A nanobody against a TlpA family protein disulfide reductase

The starting design is a 116-residue nanobody modelled against a TlpA family protein disulfide reductase from a Saprospirales bacterium. It sits on a surface of loops and short helical segments, using all three of its complementarity-determining regions (CDRs). No binding measurements enter this account; every structure and effect is a prediction.

Target sequence: MKIILVALGLLLGANFSDAGDFAQKADRVSKVDVLNFDELEPMLCPERAGEETMVVNFFATWCQPCVKEMPYFLELYEEYREEGLRFIIVSLDFPQHLESRLLPFIEENNIEVEVYLLDDTRQNYWIPKVSEDWSGSIPATIVCNGEVRKFYEREFHNTGELKEVVDPLLFN

Starting nanobody sequence: QVQLVESGGGLVQPRGSLRLSCAASGFTVSNAAISWYRQAPGKEREMVSTIFGDGSETNYSDSVKGRFTISRDNAKNTVYLHMNSLKPEDTAVYYCNAYLPRDLPWGQGTQVTVSS

Here is the predicted structure of the unmutated complex.
Amino acid sequence: MKIILVALGLLLGANFSDAGDFAQKADRVSKVDVLNFDELEPMLCPERAGEETMVVNFFATWCQPCVKEMPYFLELYEEYREEGLRFIIVSLDFPQHLESRLLPFIEENNIEVEVYLLDDTRQNYWIPKVSEDWSGSIPATIVCNGEVRKFYEREFHNTGELKEVVDPLLFN
Amino acid sequence: QVQLVESGGGLVQPRGSLRLSCAASGFTVSNAAISWYRQAPGKEREMVSTIFGDGSETNYSDSVKGRFTISRDNAKNTVYLHMNSLKPEDTAVYYCNAYLPRDLPWGQGTQVTVSS
Repeated sequence: MKIILVALGLLLGANFSDAGDFAQKADRVSKVDVLNFDELEPMLCPERAGEETMVVNFFATWCQPCVKEMPYFLELYEEYREEGLRFIIVSLDFPQHLESRLLPFIEENNIEVEVYLLDDTRQNYWIPKVSEDWSGSIPATIVCNGEVRKFYEREFHNTGELKEVVDPLLFN
Repeated sequence: QVQLVESGGGLVQPRGSLRLSCAASGFTVSNAAISWYRQAPGKEREMVSTIFGDGSETNYSDSVKGRFTISRDNAKNTVYLHMNSLKPEDTAVYYCNAYLPRDLPWGQGTQVTVSS
């Protein structure tokens, strides 16, 4: 949230900030890739990332517990981005709702991390490939570095709970 | 185990009404996107309507807009399809299914027959 305030100083001169904000807003809104699972899978915990710690969160804008926990993931990312944490959001929203639901959600929450929309109706194919025991219920989260991969089929209720599962991989 | 069970079908006159029920077990309907489908004899199964997990958004095929309403009762873990102004072309077996969870089998469906 760093720059709305520069716009505050420009409350009287909103035109100056509007041009800049408009350009950035348009770029961000246009950058959600829609992928099938074969395209998405190589991006989830890639072996070449070495010991890079990655958090992958599966959510949808229509999933109330997913939306409720999202601020904690964003807080974790802001705290740990300088420590090398990578955070990827995978949306299971229907593709026809990209513009009506997902993009507005991204904008409203100032989400600047990678977001992909998974468009793949073969749930019995890709759900087990994410985690053998996953029921398919969301929210669900992968926490990994190149050698360790953990899967959590649950809602996180605060940032501390996220740190409990991320810290061992990020700081060791 | 997860399943959805359809009920509430029957024989009805044109311009009549029915309410179909989709009862879920093994998962919570408010955490899923639940869709009604129908399959007429000799045709492929087609989506009719969807209700999303927060209940604030619904979707309808063009053929049923204005006549059908999808709704949910979280306490009963059940999704409904309220069908009004029924036409003979609405005759089909109606099914519900969900995008998630995995391994959710199709139910037996519930027959809706609109007489002439």

Numbering runs sequentially along each chain and follows no antibody scheme. A33 in CDR1 packs on target W62, and F52 in CDR2 lies against target W62, F94 and H97. Binder D54 and E57 form salt bridges with target R101. In CDR3, Y99 rests on target L92, F94 and Q123, L100 meets G136 and I138, and R102 hydrogen-bonds to the backbone of E132, W134 and S135. Each step makes replacements in the nanobody and is compared with the baseline, the best design up to that point.

Step 1 is N31→G in CDR1, where the asparagine only grazes target W62 and P65. Predicted affinity is higher, and G31 enters the baseline. The glycine lightly touches target W62, C63, P65 and I138, and the pose shifts. Binder S30 gains a backbone hydrogen bond with Q64, S56 bonds to target R101, and Y99 trades L92 for W62, while the E57 salt bridge and the bond from R102 to E132 are lost. Removing the side chain probably lets CDR1 settle closer to the target.

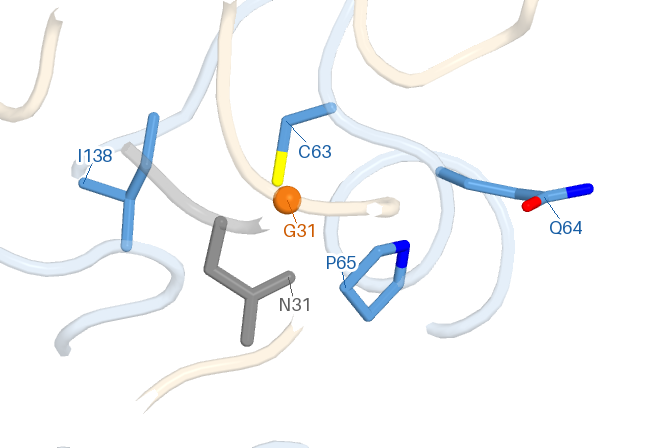
N31→G near target C63, Q64, P65 and I138, with the old side chain gray, the new one orange and target residues blue. Only one of the repeated predictions is pictured each time, with dashes for its possible hydrogen bonds; the text counts only contacts that most of the models share.

Step 2 combines S30→M + A33→L + E57→I. S30 packs and bonds at target Q64, A33 brushes W62, and E57 has slight contact with target H97 and R101. The set is strongly disfavored by the calculation, and no reliable pose emerges. The larger CDR1 side chains may crowd the interface, but the three effects cannot be separated.

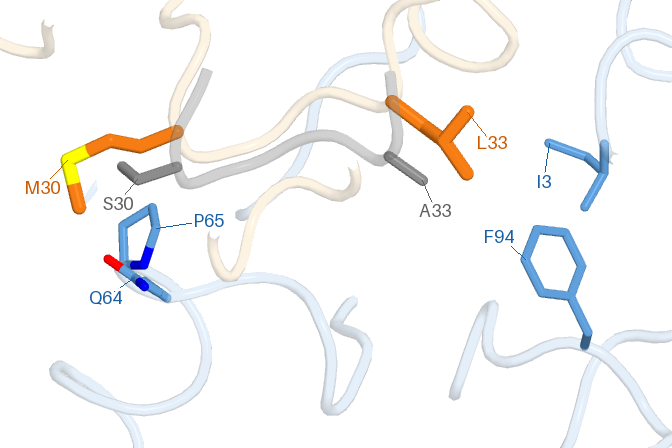
S30→M and A33→L, with target I3, Q64, P65 and F94.

Step 3, L100→M, replaces a CDR3 leucine that now only skims target G136 and S137. Predicted affinity is lower, so the baseline keeps its leucine. The binding mode becomes uncertain, and the sparse contacts of L100 do not explain why.

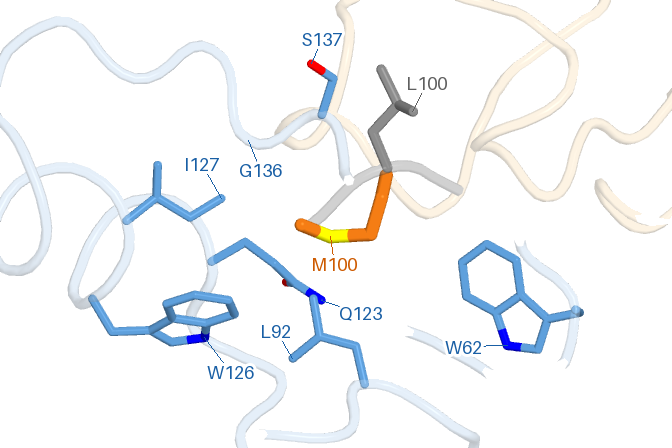
L100→M, with target residues including W126, I127, G136 and S137.

Step 4 makes S30→H + G53→Q + D103→T. S30 lies against target Q64, G53 in CDR2 is at the edge of contact with W62 and Q64, and D103 in CDR3 grazes Q123 and N124. The combination is predicted to be very damaging and cannot be placed with confidence. A side chain at position 53 could obstruct the approach to W62, although either other replacement could be responsible.

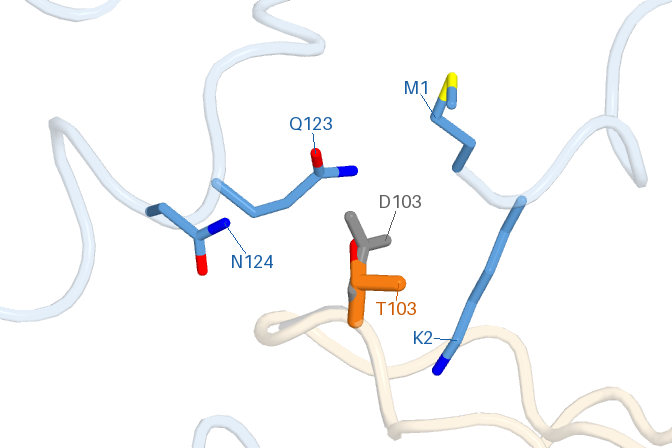
D103→T, with the variant laid onto the baseline pose and target M1, K2, Q123 and N124 drawn.

In step 5, D54→I changes the CDR2 aspartate that packs on target W62, bonds to its backbone and pairs with target R101. This is expected to reduce affinity, and the model finds no dependable pose. Isoleucine cannot form the salt bridge, which is a likely cause.

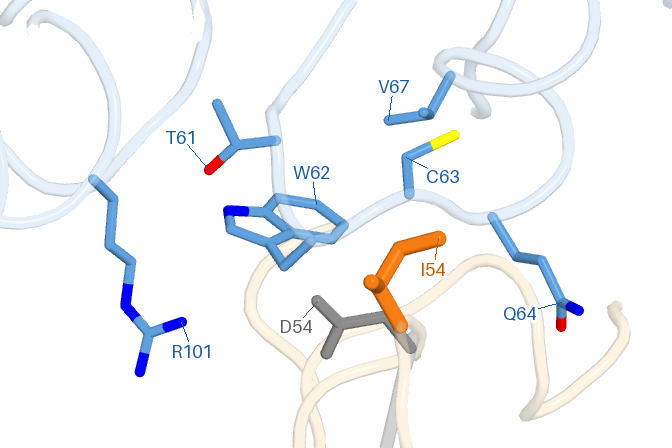
D54→I, with target residues including W62, Q64 and R101.

Step 6 introduces A32→Y + S35→F + R102→S. In CDR1, A32 just reaches target W62 and S35 has no persistent target contact, while R102 in CDR3 packs on I127 and S135. Predicted affinity is much lower, with no well-defined complex. Serine lacks the reach of arginine, and two new aromatic rings could also distort CDR1.

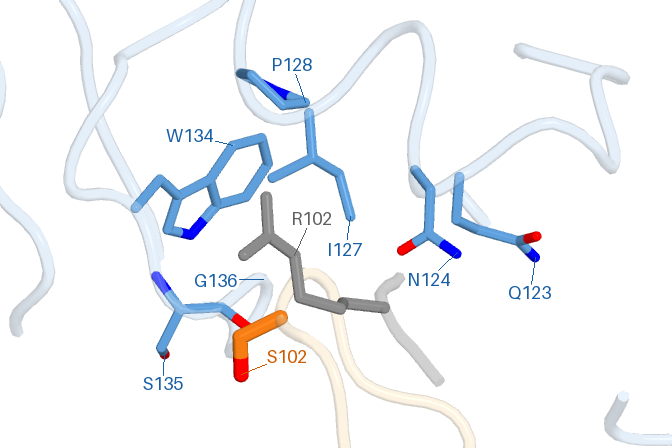
R102→S, with the variant laid onto the baseline pose near target I127, P128, W134 and S135.

Step 7 is S35→K + F52→L + L100→S. S35 makes no lasting contact, F52 lies against target W62, F94 and H97, and L100 skims G136 and S137. The result is computed to be highly unfavorable, and the pose is unresolved. Leucine lacks the flat face that suits this aromatic patch, which may contribute, though its effect is not isolated.

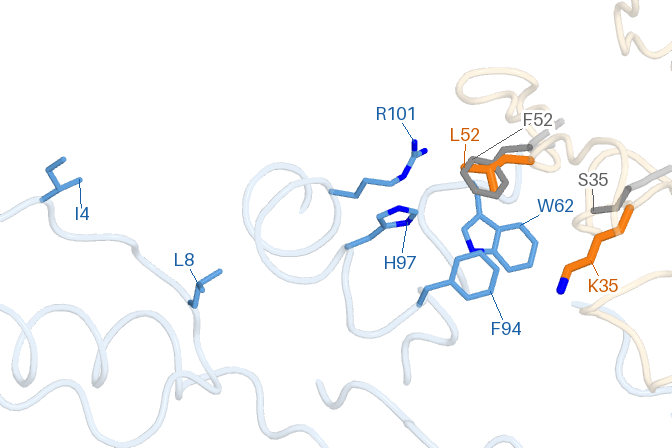
F52→L and S35→K, with target residues including W62, F94, H97 and R101.

Step 8, D54→F, returns to the aspartate that contacts target W62 and R101. A large reduction in affinity is expected, and no trustworthy pose is obtained. Like isoleucine, phenylalanine gives up the charge pair, and its greater bulk may explain the larger penalty.

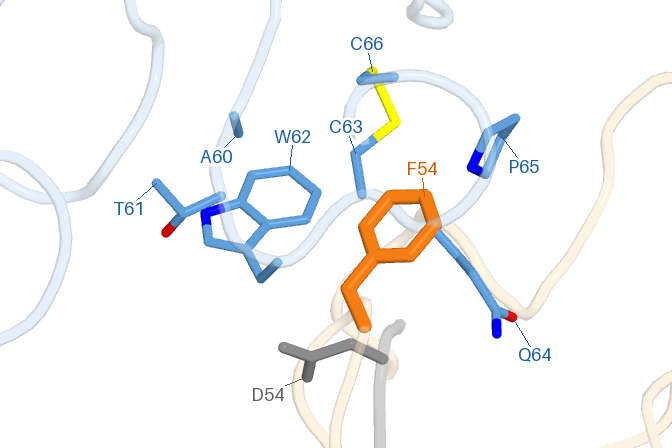
D54→F, with the variant laid onto the baseline pose beside target T61, W62, C63 and Q64.

Step 9 tests S30→F alone, at the serine that packs on target Q64 and shares a backbone hydrogen bond with it. The calculation strongly disfavors the replacement and yields no clear binding mode. A backbone bond requires close approach, which a large ring probably prevents here.

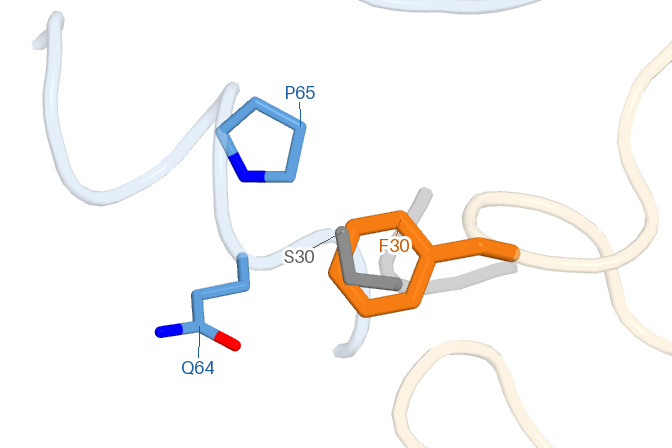
S30→F beside target Q64 and P65.

Step 10 combines S30→T + L100→M + P101→L. S30 contacts target Q64, L100 skims G136 and S137, and binder P101 packs on L92, W126, I127 and G136. Predicted affinity is much higher, and all three replacements join the baseline. T30 preserves the Q64 contacts, M100 packs on target W126, and L101 lies on G136 and S137. Binder R102 regains its bond to the E132 backbone, and the backbone of D103 bonds to N124. Because L100→M alone was disfavored, its value evidently depends on context. Removing the rigid proline may let CDR3 rearrange so that methionine reaches the tryptophan, but no replacement can be credited individually.

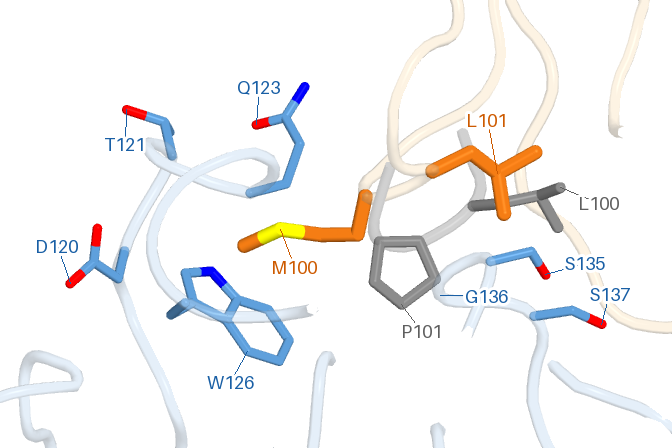
P101→L and L100→M, with target residues including W126, S135, G136 and S137.

Step 11 makes T30→R + F52→L + D54→E. T30 holds target Q64, F52 packs on target W62, F94, H97 and R101, and D54 contacts W62 and pairs with target R101. The set is predicted to be severely damaging, leaving the pose uncertain. Glutamate retains the charge but is longer, and it arrives with a bulky residue at 30 and the loss of the ring at 52, so the cause is ambiguous.

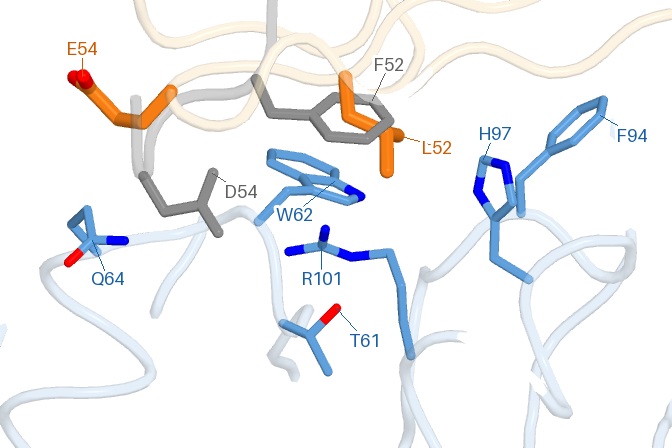
F52→L and D54→E, with target residues including W62, F94, H97 and R101.

Step 12, T30→S + G31→N + R102→V, restores the original CDR1 residues, which in their current forms contact target Q64 and brush its neighbors. It also replaces the arginine that packs on I127, P128 and S135 and bonds to the backbone of E132, W134 and S135. Predicted affinity is far lower, and no convincing complex forms. Valine cannot supply arginine's side-chain hydrogen bonds, and undoing the favored glycine may add to the loss.

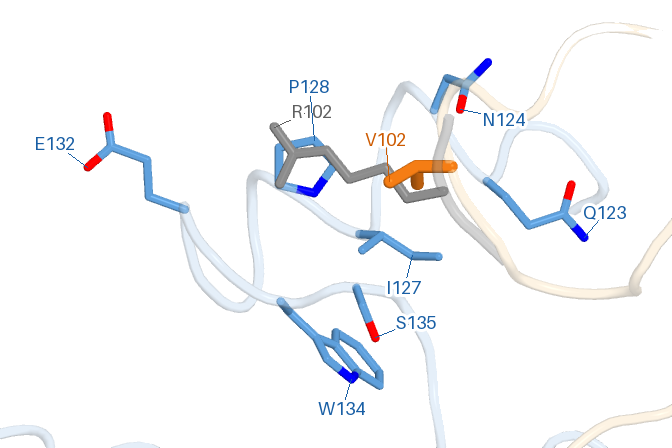
R102→V, with target residues including I127, P128, E132, W134 and S135.

Step 13 is T58→E, at a CDR2 position without steady target contact. The replacement is predicted to be advantageous and is carried forward. E58 forms a hydrogen bond to target H97, while Y99 no longer packs on W62. The longer side chain probably reaches a polar partner that threonine could not.

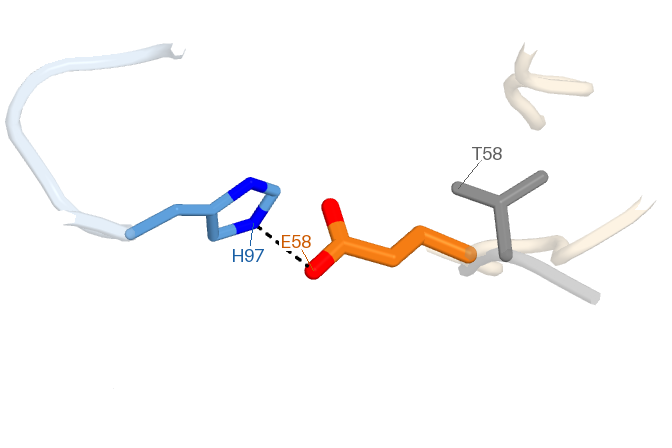
T58→E beside target H97.

In step 14, D103→E lengthens the CDR3 residue whose backbone bonds to target N124. It is computed to be markedly unfavorable, so aspartate stays. The N124 bond survives, but binder A33 loses its packing on F94 and L101 loses G136. The extra methylene may disturb how the loops sit, though these changes do not fully explain so large an effect.

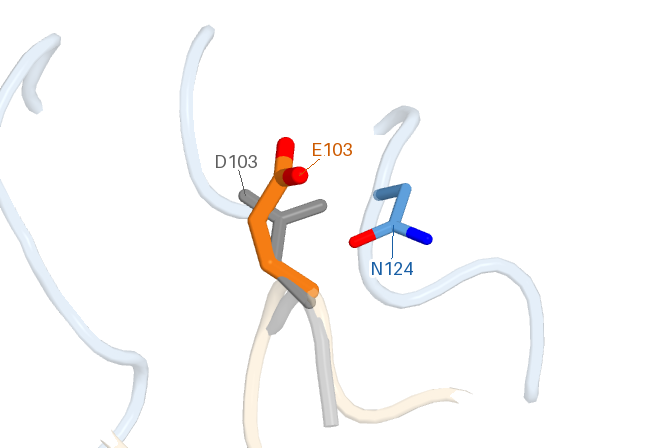
D103→E beside target N124.

Step 15 introduces G53→F + L101→F + R102→Y. G53 shares a backbone hydrogen bond with target W62, L101 packs on G136 and S137, and R102 bonds along the loop from E132 to S135. The set is expected to reduce affinity greatly and gives no reliable pose. Three rings at closely fitted positions may be hard to accommodate, and tyrosine is unlikely to reproduce the arginine's bonds.

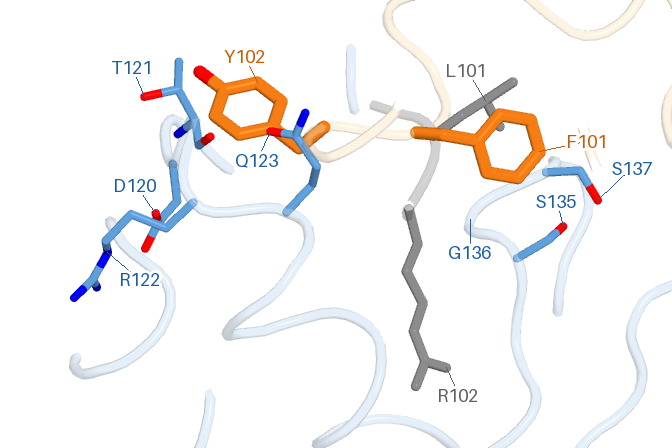
R102→Y and L101→F, with the variant laid onto the baseline pose near target Q123, S135, G136 and S137.

Step 16 is G31→Y + F52→P + Y99→L. G31 lightly touches target W62, C63, P65 and I138, F52 packs on W62, F94 and H97, and Y99 rests on F94. The calculation heavily disfavors the combination, and the binding mode is undefined. It removes two rings from the aromatic patch and adds bulk where glycine was favored; any of these could contribute.

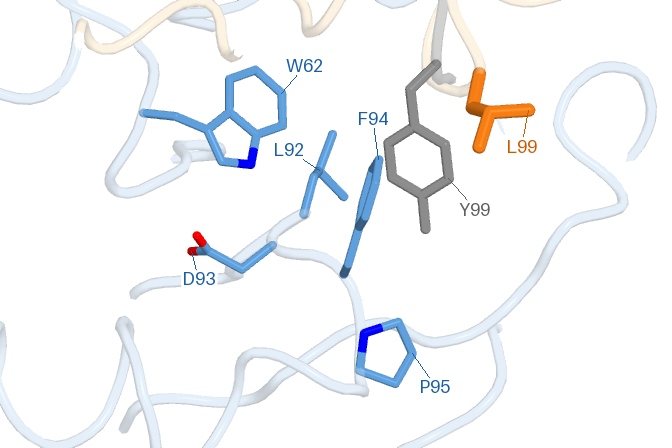
Y99→L, with the variant laid onto the baseline pose near target W62, L92, F94 and P95.

The best design is the baseline from step 13, carrying S30→T + N31→G + T58→E + L100→M + P101→L. Its predicted affinity is much higher than that of the starting design, and its interface is modelled with confidence.

Final nanobody sequence: QVQLVESGGGLVQPRGSLRLSCAASGFTVTGAAISWYRQAPGKEREMVSTIFGDGSEENYSDSVKGRFTISRDNAKNTVYLHMNSLKPEDTAVYYCNAYMLRDLPWGQGTQVTVSS

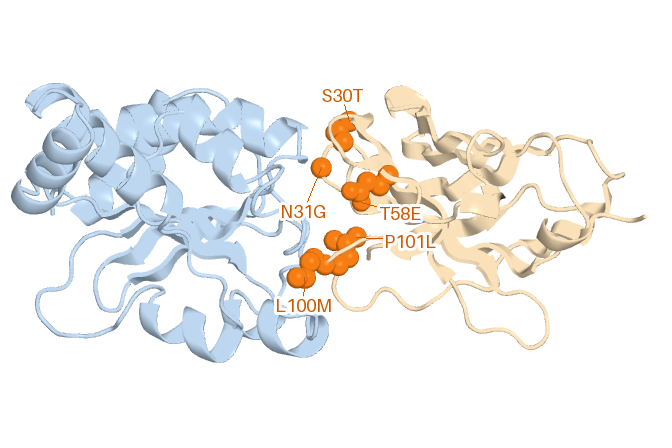
The whole final complex, with the target pale blue, the binder pale orange and side chains that differ from the start shown as orange spheres.

The predictions favor a binder that brings small residues and exposed backbone close to target W62 through P65: serine or threonine at 30, glycine at 31, and the original A33 and G53. The aromatic patch of target W62, F94 and H97 is covered by binder F52, with Y99 on F94. Beside it, the calculation prefers acidic side chains, with D54 pairing with target R101 and E58 bonding to H97. In CDR3, M100 and L101, favored as a set with T30, pack on target W126, G136 and S137, while R102 supplies a long hydrogen-bond donor for the target backbone and position 103 is better as aspartate than glutamate.

The clearest replacements to avoid, each disfavored on its own, are phenylalanine at 30, isoleucine or phenylalanine at 54, glutamate at 103, and methionine at 100 in the background that retains S30 and P101. Every variant that replaced F52, G53, Y99 or R102 was also strongly disfavored, but always alongside other changes, so the case for keeping those residues is less direct.